# Side-chain replacements in a minibinder against a bacterial phosphoesterase

A loop tryptophan is the most distinctive residue of this site on the target, a bacterial phosphoesterase. The site also includes a proline-methionine pair, a loop arginine and a helix carrying a glutamate. All structures here are computed, so read every effect on binding as a prediction rather than a measurement.

Target sequence: MKIAVISDTHMGTPSEWLDQVYTTWLAPADILVHCGDITSPATWSYFMQHDNFFCVRGNCDWDPQLVDQLSPMISTQIGDLTLGVTHGWGPRSHVAYTVAEAFGPGYDLVCYGHTHRRDWSRLGGVQLVNPGSLGESHSLAIVTVAEDGDMDCEFIDAG

Starting binder, 65 residues: QVDFEGLIFLEPFEVNGEVFLLFEPEDDEDYDWAIVYIEQEGDDYFAVFFDNGEVYRVEVDWQPQ

Predicted structure:
Amino acid sequence: MKIAVISDTHMGTPSEWLDQVYTTWLAPADILVHCGDITSPATWSYFMQHDNFFCVRGNCDWDPQLVDQLSPMISTQIGDLTLGVTHGWGPRSHVAYTVAEAFGPGYDLVCYGHTHRRDWSRLGGVQLVNPGSLGESHSLAIVTVAEDGDMDCEFIDAG
Amino acid sequence: QVDFEGLIFLEPFEVNGEVFLLFEPEDDEDYDWAIVYIEQEGDDYFAVFFDNGEVYRVEVDWQPQ
């Protein structure tokens, strides 16, 4: 199973560049996760074309449509995988610890954003991924989950 | 209602039956959030903060909405 993880898009409208990114890296993934700060309903609507799209609200998602439709956190079960997603909050140097404590060791993978900094780490029995900022750094992550639950992460520089 | 100095309450939300409260700082210089988990022990409710790599726990007068 492949999970494409993106965050912090900060885009007003979809672009030709975003379409290239989607076609190359996101459409082929089984699951698409956006960790918040998508910032515009147009960009949110664009990613809704993915059959298995999960999106949370980030601190910059103030549009009423996004506030109404998106939760600050989600929890979902994908086969045997317990997946948590949140944008993240608090002092940037501690966001990973904050997120790991909030979900706890019952989660196999927690996806977060906010820091604009890539992370693939285990804290408190929780595997964390932060893809970095799609909009600022053109960064995304592909998490591969094996049938035995073994996980691997590849960070992509999407140009 | 739950009131903390320096924070503006925005909304409650639930994840897996667990209640969380969303706040924003009054000064809003960073446009950041504060999220607080509500823990129940018997008839008592506690707000659990995750701040600066530490966990703070304060008894509160919470009532489900």

The binder meets the target mainly through its strands, with help from its loops. Each variant is made from the working design, meaning the best so far, and compared with it. Residues belong to the binder unless marked as the target's.

## 1. Asn16Glu/Leu22Asn/Asp32Ser

Loop residue Asn16 grazes target Ser75 and Tyr107, Leu22 on strand 2 brushes target Arg57 and Pro72, and loop residue Asp32 hydrogen-bonds to the backbone of target Gly90.

Our model estimates that these replacements greatly diminish binding. The binder cannot be placed reliably, so its new contacts are unknown. Shortening Asp32 or making position 22 polar could be responsible.

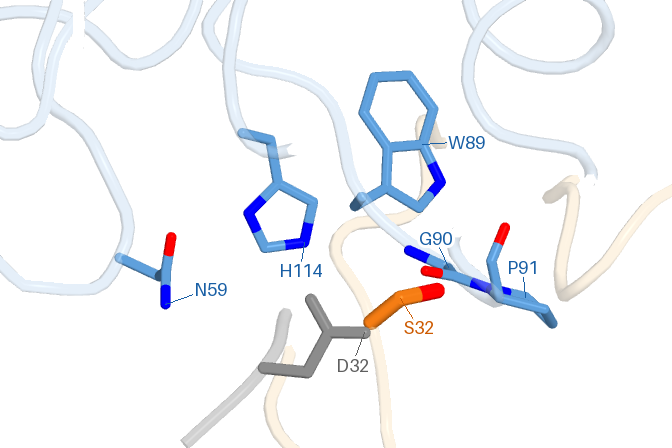
Asp32Ser overlaid on the earlier pose near target Asn59, Trp89, Gly90 and His114, with the old side chain gray, the new one orange and target residues blue. Here and below, any dashes link polar atoms that lie close in one sampled model; the discussion ignores those that don't recur across predictions.

## 2. Phe13Val/Asn52Asp/Val55Leu

Phe13 on strand 1 rests against target Pro72 and Met73. Loop residue Asn52 hydrogen-bonds to target His94, and Val55 on strand 5 just reaches target Glu101.

This variant of the binder loses predicted affinity, and its position on the target is uncertain. Valine probably covers less of the nonpolar proline-methionine patch than a phenyl ring, though the other replacements may contribute.

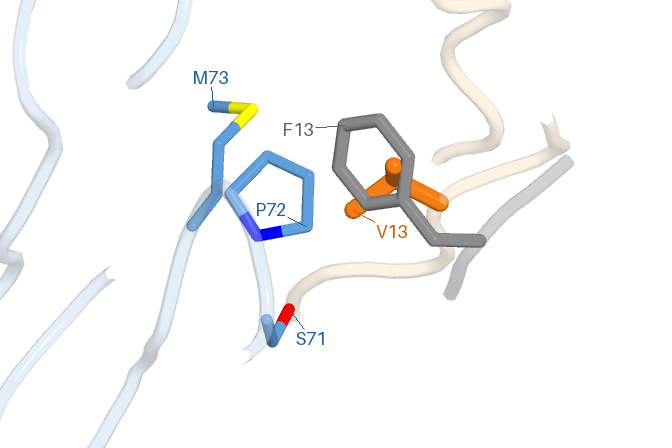
Phe13Val beside target Ser71, Pro72 and Met73.

## 3. Glu11Tyr/Asn16Leu/Ala34Phe

Glu11 on strand 1 forms a salt bridge with target Arg57. Asn16 lightly contacts target Ser75 and Tyr107, and Ala34 on strand 3 skims target Trp89.

When these replacements are introduced, the modelled complex is far weaker, with no dependable geometry. Tyrosine cannot preserve the charge pair, and phenylalanine may not fit where alanine sits.

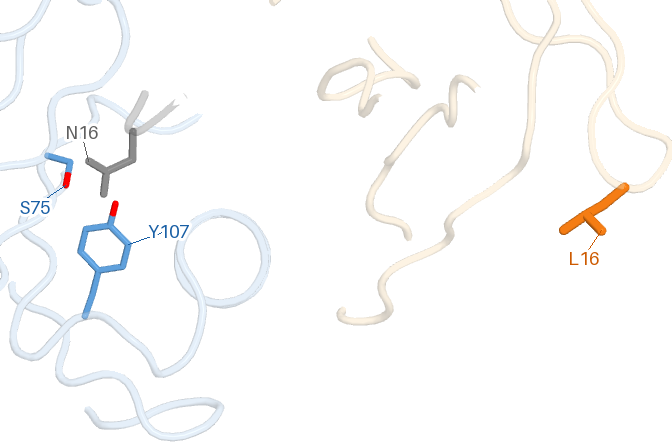
Asn16Leu overlaid on the earlier pose, with target Ser75 and Tyr107.

## 4. Asn16His/Phe20Ile/Leu22Ile

Phe20 on strand 2 lies against target Met73. Asn16 and Leu22 make only glancing contacts, the former with target Ser75 and Tyr107, the latter with target Arg57 and Pro72.

Predicted affinity for the target: much worse. No trustworthy arrangement emerges. One possibility is that a branched isoleucine cannot reproduce the ring's fit against the methionine.

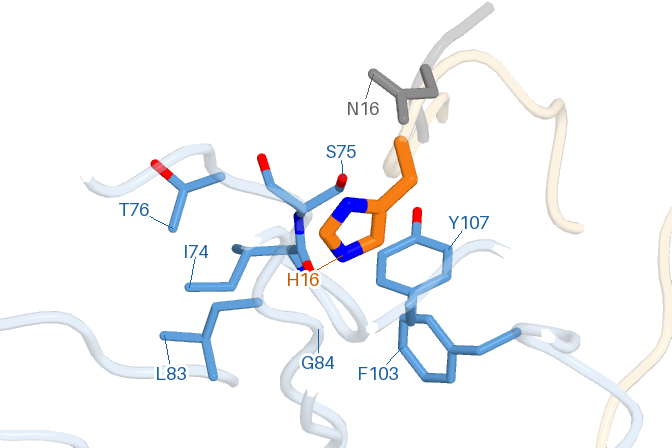
Asn16His overlaid on the earlier pose near target Ser75, Phe103 and Tyr107.

## 5. Phe20Val/Asp32Ser/Asn52Asp

These positions span the interface: Phe20 touches target Met73, Asp32 bonds to the backbone of target Gly90, and Asn52 bonds to target His94.

Relative to the working design, computed binding deteriorates sharply, and the model cannot settle on a placement. Disturbing nonpolar packing and hydrogen bonding together may leave too little to hold the binder.

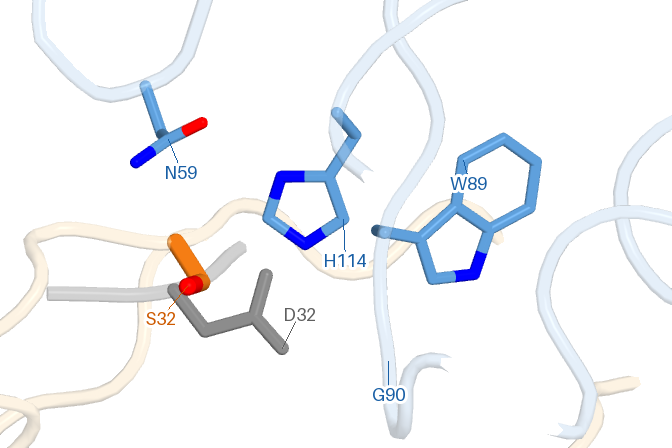
Asp32Ser with target Asn59, Trp89, Gly90 and His114.

## 6. Phe50Asn

Phe50 on strand 4 leans on the target helix at Glu101 and Ala102.

Predicted binding by this variant resembles that of the working design, so it is not adopted. Asn50 loses target Ala102 but still touches target Glu101 and now hydrogen-bonds to it. The polar contact may offset the lost ring, or the ring may contribute little here.

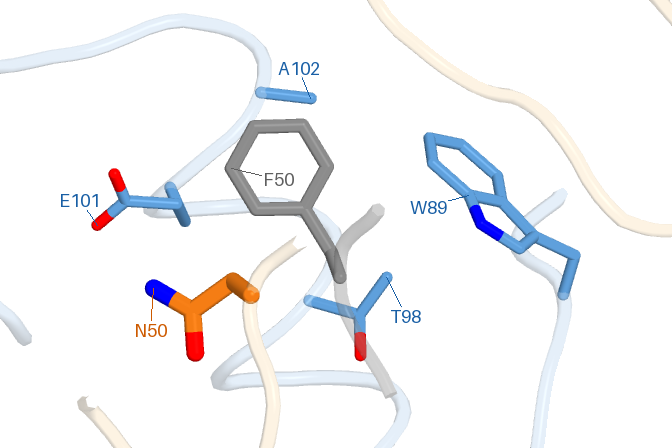
Phe50Asn with target Trp89, Thr98, Glu101 and Ala102.

## 7. Phe13Gln/Ile35Glu/Asn52Tyr

Phe13 covers target Pro72 and Met73, Ile35 on strand 3 sits against target Trp89, and Asn52 bonds to target His94.

Our model estimates that this combination severely diminishes binding, and it offers no reliable complex. Two hydrophobic contact residues become polar at once, and burying a glutamate against the tryptophan would probably be costly.

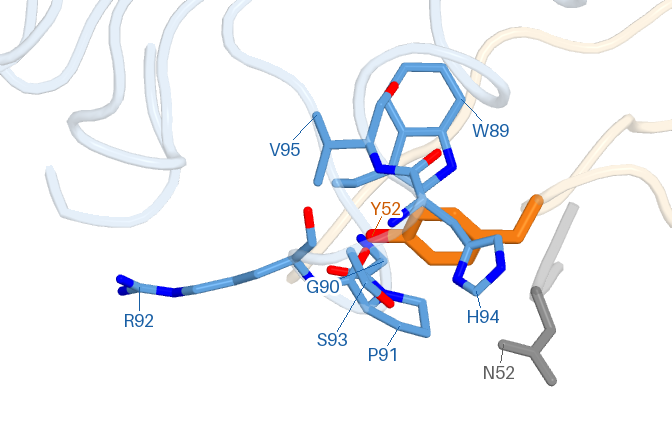
Asn52Tyr overlaid on the earlier pose, beside target residues Trp89 through Val95.

## 8. Phe50Val

The ring at position 50, which contacts target Glu101 and Ala102, gives way to a small nonpolar side chain.

The Phe50Val variant keeps about the same predicted affinity, and the working design stays. Val50 touches only target Glu101. Since valine manages without asparagine's hydrogen bond, the simpler reading is that the ring adds little in this setting.

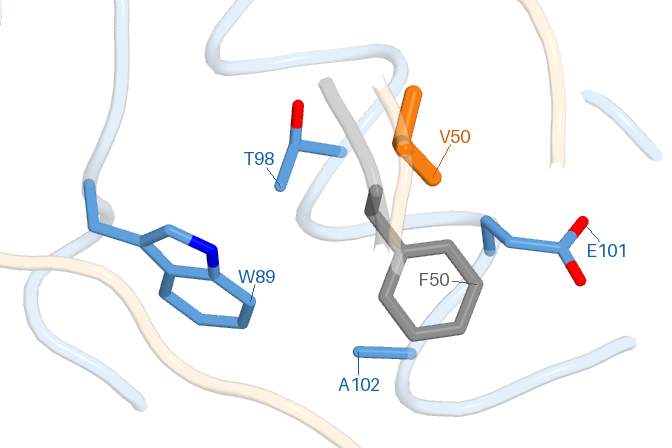
Phe50Val with target Trp89, Thr98, Glu101 and Ala102.

## 9. Phe13Val/Phe50Gln/Asn52His

Phe13 meets target Pro72 and Met73, Phe50 meets target Glu101 and Ala102, and Asn52 bonds to target His94.

With these replacements in, the predicted complex is weaker and its geometry unresolved. Position 50 has tolerated both a polar and a smaller residue, so suspicion falls more on positions 13 and 52.

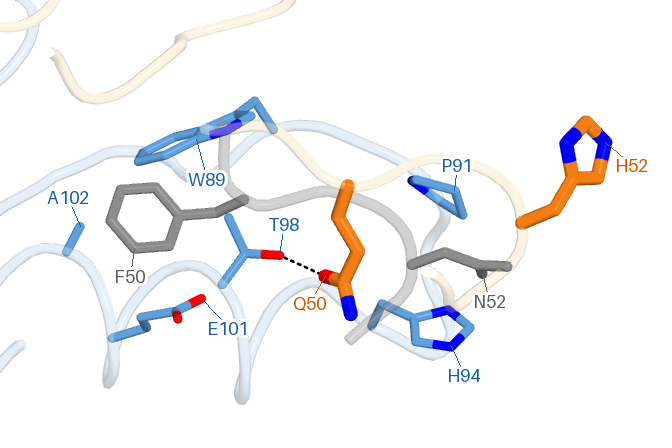
Phe50Gln/Asn52His near target Trp89, His94, Thr98 and Glu101.

## 10. Glu18Arg

Glu18 on strand 2 has no consistent contact with the target. This replacement reverses its charge and lengthens it.

Computed affinity for the target: improved. Glu18Arg enters the working design. Arg18 hydrogen-bonds to the backbone of target Ala102, and Phe50 gains contact with target Tyr97. Arginine can donate to a backbone carbonyl where glutamate cannot, and its charge probably suits the neighbourhood of target Glu101.

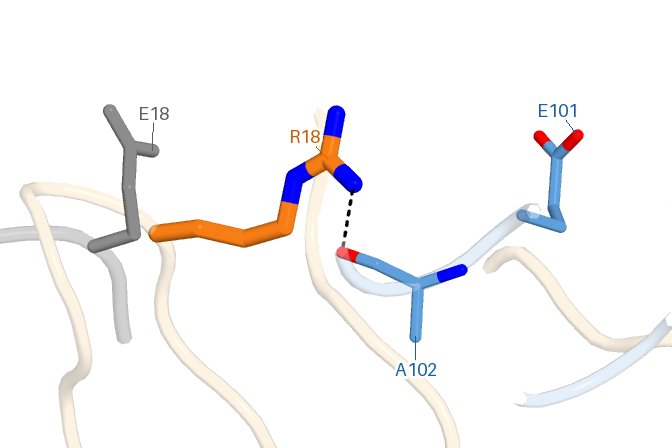
Glu18Arg beside target Glu101 and Ala102.

## 11. Phe23Tyr

Phe23, also on strand 2, makes no lasting target contact. Tyrosine adds a hydroxyl to its ring.

Against the working design, predicted binding deteriorates greatly, leaving no credible placement. Interface contacts do not explain this. If the ring faces the binder's core, a buried hydroxyl might disturb the fold.

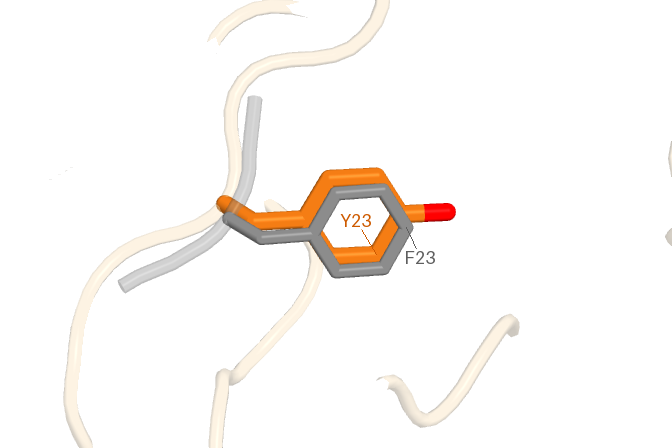
Phe23Tyr, with no target residue close enough to draw.

## 12. Asn16Ser/Phe20Met/Ile35Val

In the current working design, Asn16 hydrogen-bonds to target Tyr107, and Phe20 spans target Met73 and Ala102. Ile35 both presses against target Trp89 and makes a backbone hydrogen bond with it.

Modelled binding by this variant trails that of the working design. Ser16 bonds instead to the backbone of target Phe103, Met20 keeps only target Ala102, and Val35 touches the tryptophan without the hydrogen bond.

Elsewhere, Glu11 and Leu22 gain target Pro72, and Val15 trades target Ser75 for target Phe103. Asp32 loses target Gly90, and Phe50 loses target Thr98. The new contacts apparently do not repay the losses.

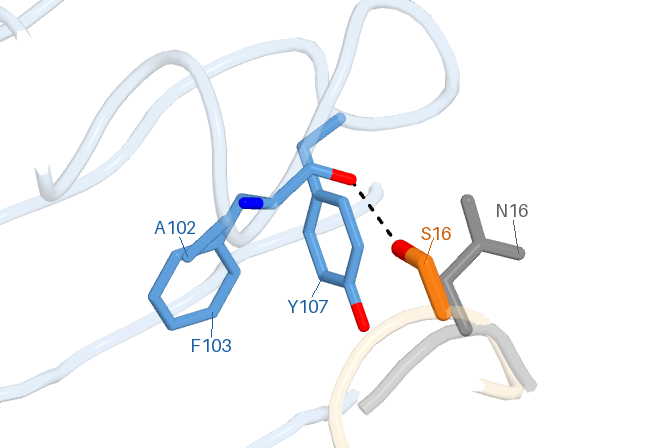
Asn16Ser with target Ala102, Phe103 and Tyr107, the old binder overlaid on the new pose.

## 13. Phe13Gln/Phe50Tyr/Asn52Asp

Phe13 still covers target Pro72 and Met73. Phe50 now lies against target His94, Tyr97 and Thr98, while Asn52 only grazes that histidine.

This variant loses a great deal of predicted affinity and cannot be positioned with confidence. Both variants containing Phe13Gln fare very poorly, which suggests a need for nonpolar surface there, although neither isolates it.

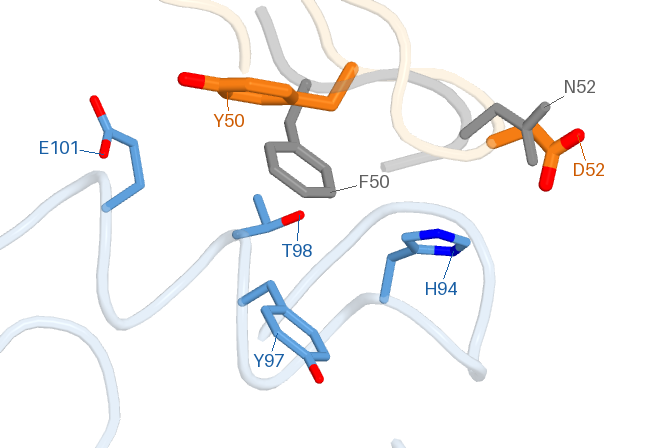
Phe50Tyr/Asn52Asp with target His94, Tyr97, Thr98 and Glu101.

## 14. Phe13Trp/Tyr31Trp/Phe50Asp

Phe13 contacts target Pro72 and Met73, loop residue Tyr31 makes a backbone hydrogen bond with target Asn59, and Phe50 contacts target His94, Tyr97 and Thr98.

Once these replacements are introduced, the computed complex is much weaker, with no clear arrangement. Asp50 may be repelled by target Glu101, or either tryptophan may be too bulky.

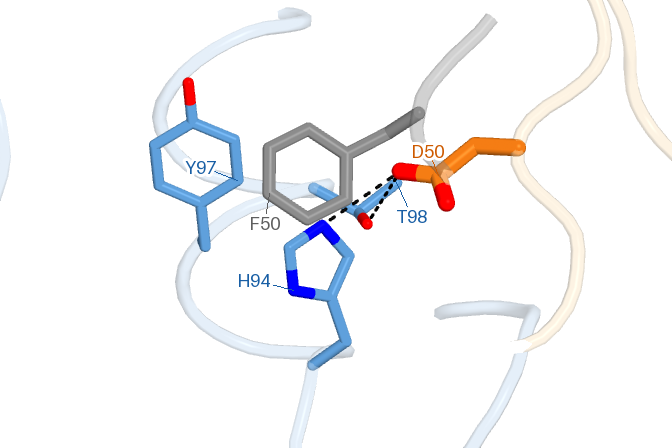
Phe50Asp with target His94, Tyr97 and Thr98.

## 15. Phe20Tyr

Phe20 bridges target Met73 and Ala102, both nonpolar.

Expected affinity with Phe20Tyr: worse. The bound geometry is uncertain, but this replacement stands alone, so the added hydroxyl is the cause. It probably crowds the patch or sheds water without finding a hydrogen-bond partner.

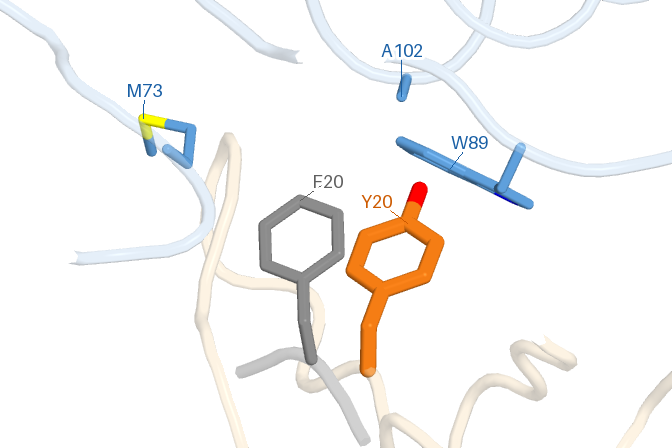
Phe20Tyr with target Met73, Trp89 and Ala102.

## 16. Pro12Glu

Pro12 sits on strand 1, between Glu11 and Phe13, with no persistent target contact.

Relative to the working design, predicted binding improves, and Pro12Glu is carried forward. Glu12 does not engage the target either, but Tyr37 now settles against target Glu101 and Ala102. The effect looks indirect: proline lacks a backbone NH and often distorts strands, so removing it may help the sheet sit better.

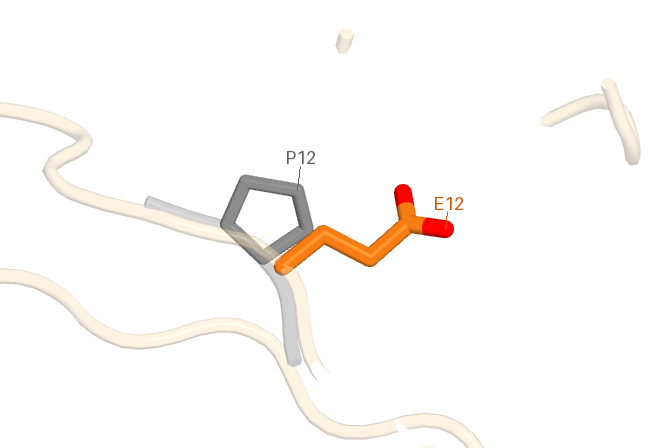
Pro12Glu, with no target residue near enough to show.

## 17. Tyr37Trp/Phe50Ile/Val55Lys

Tyr37 on strand 3 touches target Glu101 and Ala102 and hydrogen-bonds to the glutamate, which Val55 also contacts. Phe50 lies against target His94, Tyr97 and Thr98.

Predicted binding by this variant surpasses that of the working design, and all three replacements are kept. Trp37 retains the packing without the hydrogen bond, Ile50 contacts target Tyr97, Thr98 and Glu101, and Lys55 forms a salt bridge with that glutamate. The charge pair is a plausible contributor, but the credit belongs to the set.

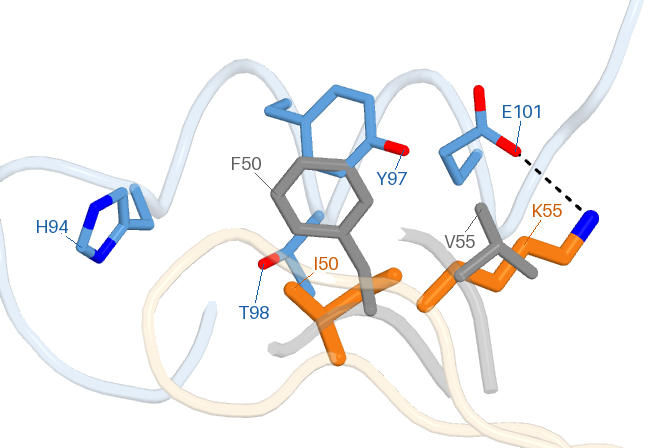
Phe50Ile/Val55Lys with target His94, Tyr97, Thr98 and Glu101.

## 18. Phe20Met

Phe20, still against target Met73 and Ala102, becomes methionine, this time with no other replacement.

Our model estimates that Phe20Met diminishes binding. Met20 keeps only target Met73. Although Asp32 gains a bond to the backbone of target Gly90, Val15 loses target Ser75, Arg18 loses a bond to the backbone of target Glu101, and Ile35 loses its backbone bond with target Trp89. The rigid ring may seat the sheet better than a flexible chain does.

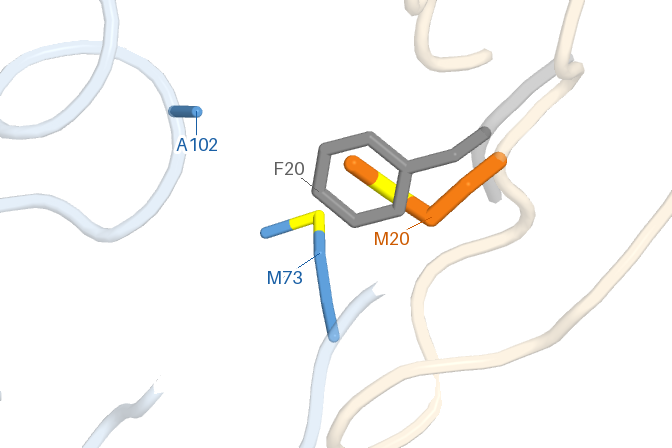
Phe20Met with target Met73 and Ala102.

## 19. Ile50Ser

Ile50 rests on the target helix at Tyr97, Thr98 and Glu101.

The Ile50Ser variant loses predicted affinity, so isoleucine stays. Ser50 reaches only target Thr98. Asparagine and valine are tolerated in the starting design, so polarity alone is an unlikely explanation. Serine may be too short, or the position may matter more with its new neighbours.

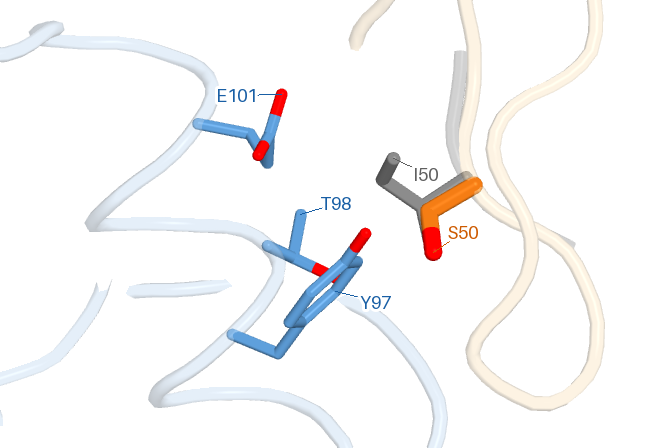
Ile50Ser with target Tyr97, Thr98 and Glu101.

## What this target wants from a binder

The best design is variant 17, carrying Pro12Glu/Glu18Arg/Tyr37Trp/Phe50Ile/Val55Lys. Its predicted binding is far better than the starting design's, and its interface is modelled with confidence.

Final binder: QVDFEGLIFLEEFEVNGRVFLLFEPEDDEDYDWAIVWIEQEGDDYFAVFIDNGEKYRVEVDWQPQ

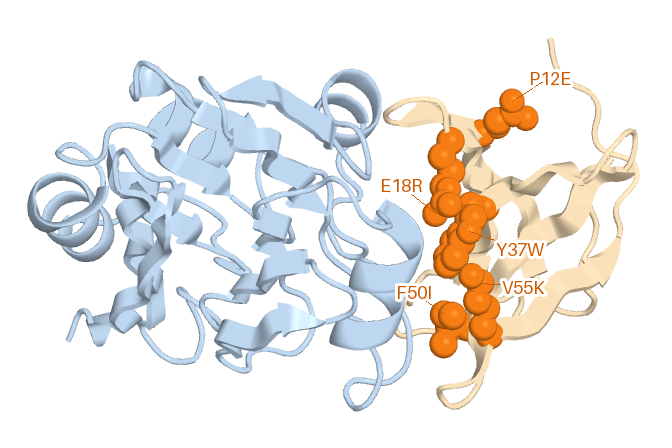
The whole final complex, with the target pale blue, the binder pale orange and side chains that differ from the start as orange spheres.

The predictions favor nonpolar cover around target Pro72 and Met73, supplied by Phe13, Val15 and Phe20. The evidence is firmest at position 20, where phenylalanine beats tyrosine and methionine in single replacements. Position 13 changes only alongside others.

Along the target helix, they favor a long, positive hydrogen-bond donor at position 18, reaching the backbone of target Glu101 and Ala102. They also favor the combination of a large aromatic at 37, a medium hydrophobe at 50 and a lysine at 55 paired with that glutamate.

On the target's loops, the modelled interface keeps Ile35 against target Trp89, Glu11 paired with target Arg57, and Trp33 across target Arg57, Gly58, Asn59 and Pro72. Asn16 and Asp32 hydrogen-bond to target Tyr107 and His114, respectively. None of these positions is tested alone.

The predictions argue against proline at 12 and tyrosine at 23, even though neither position steadily touches the target. At the interface, they disfavor shrinking position 50 to serine or giving up the phenyl rings beside target Met73.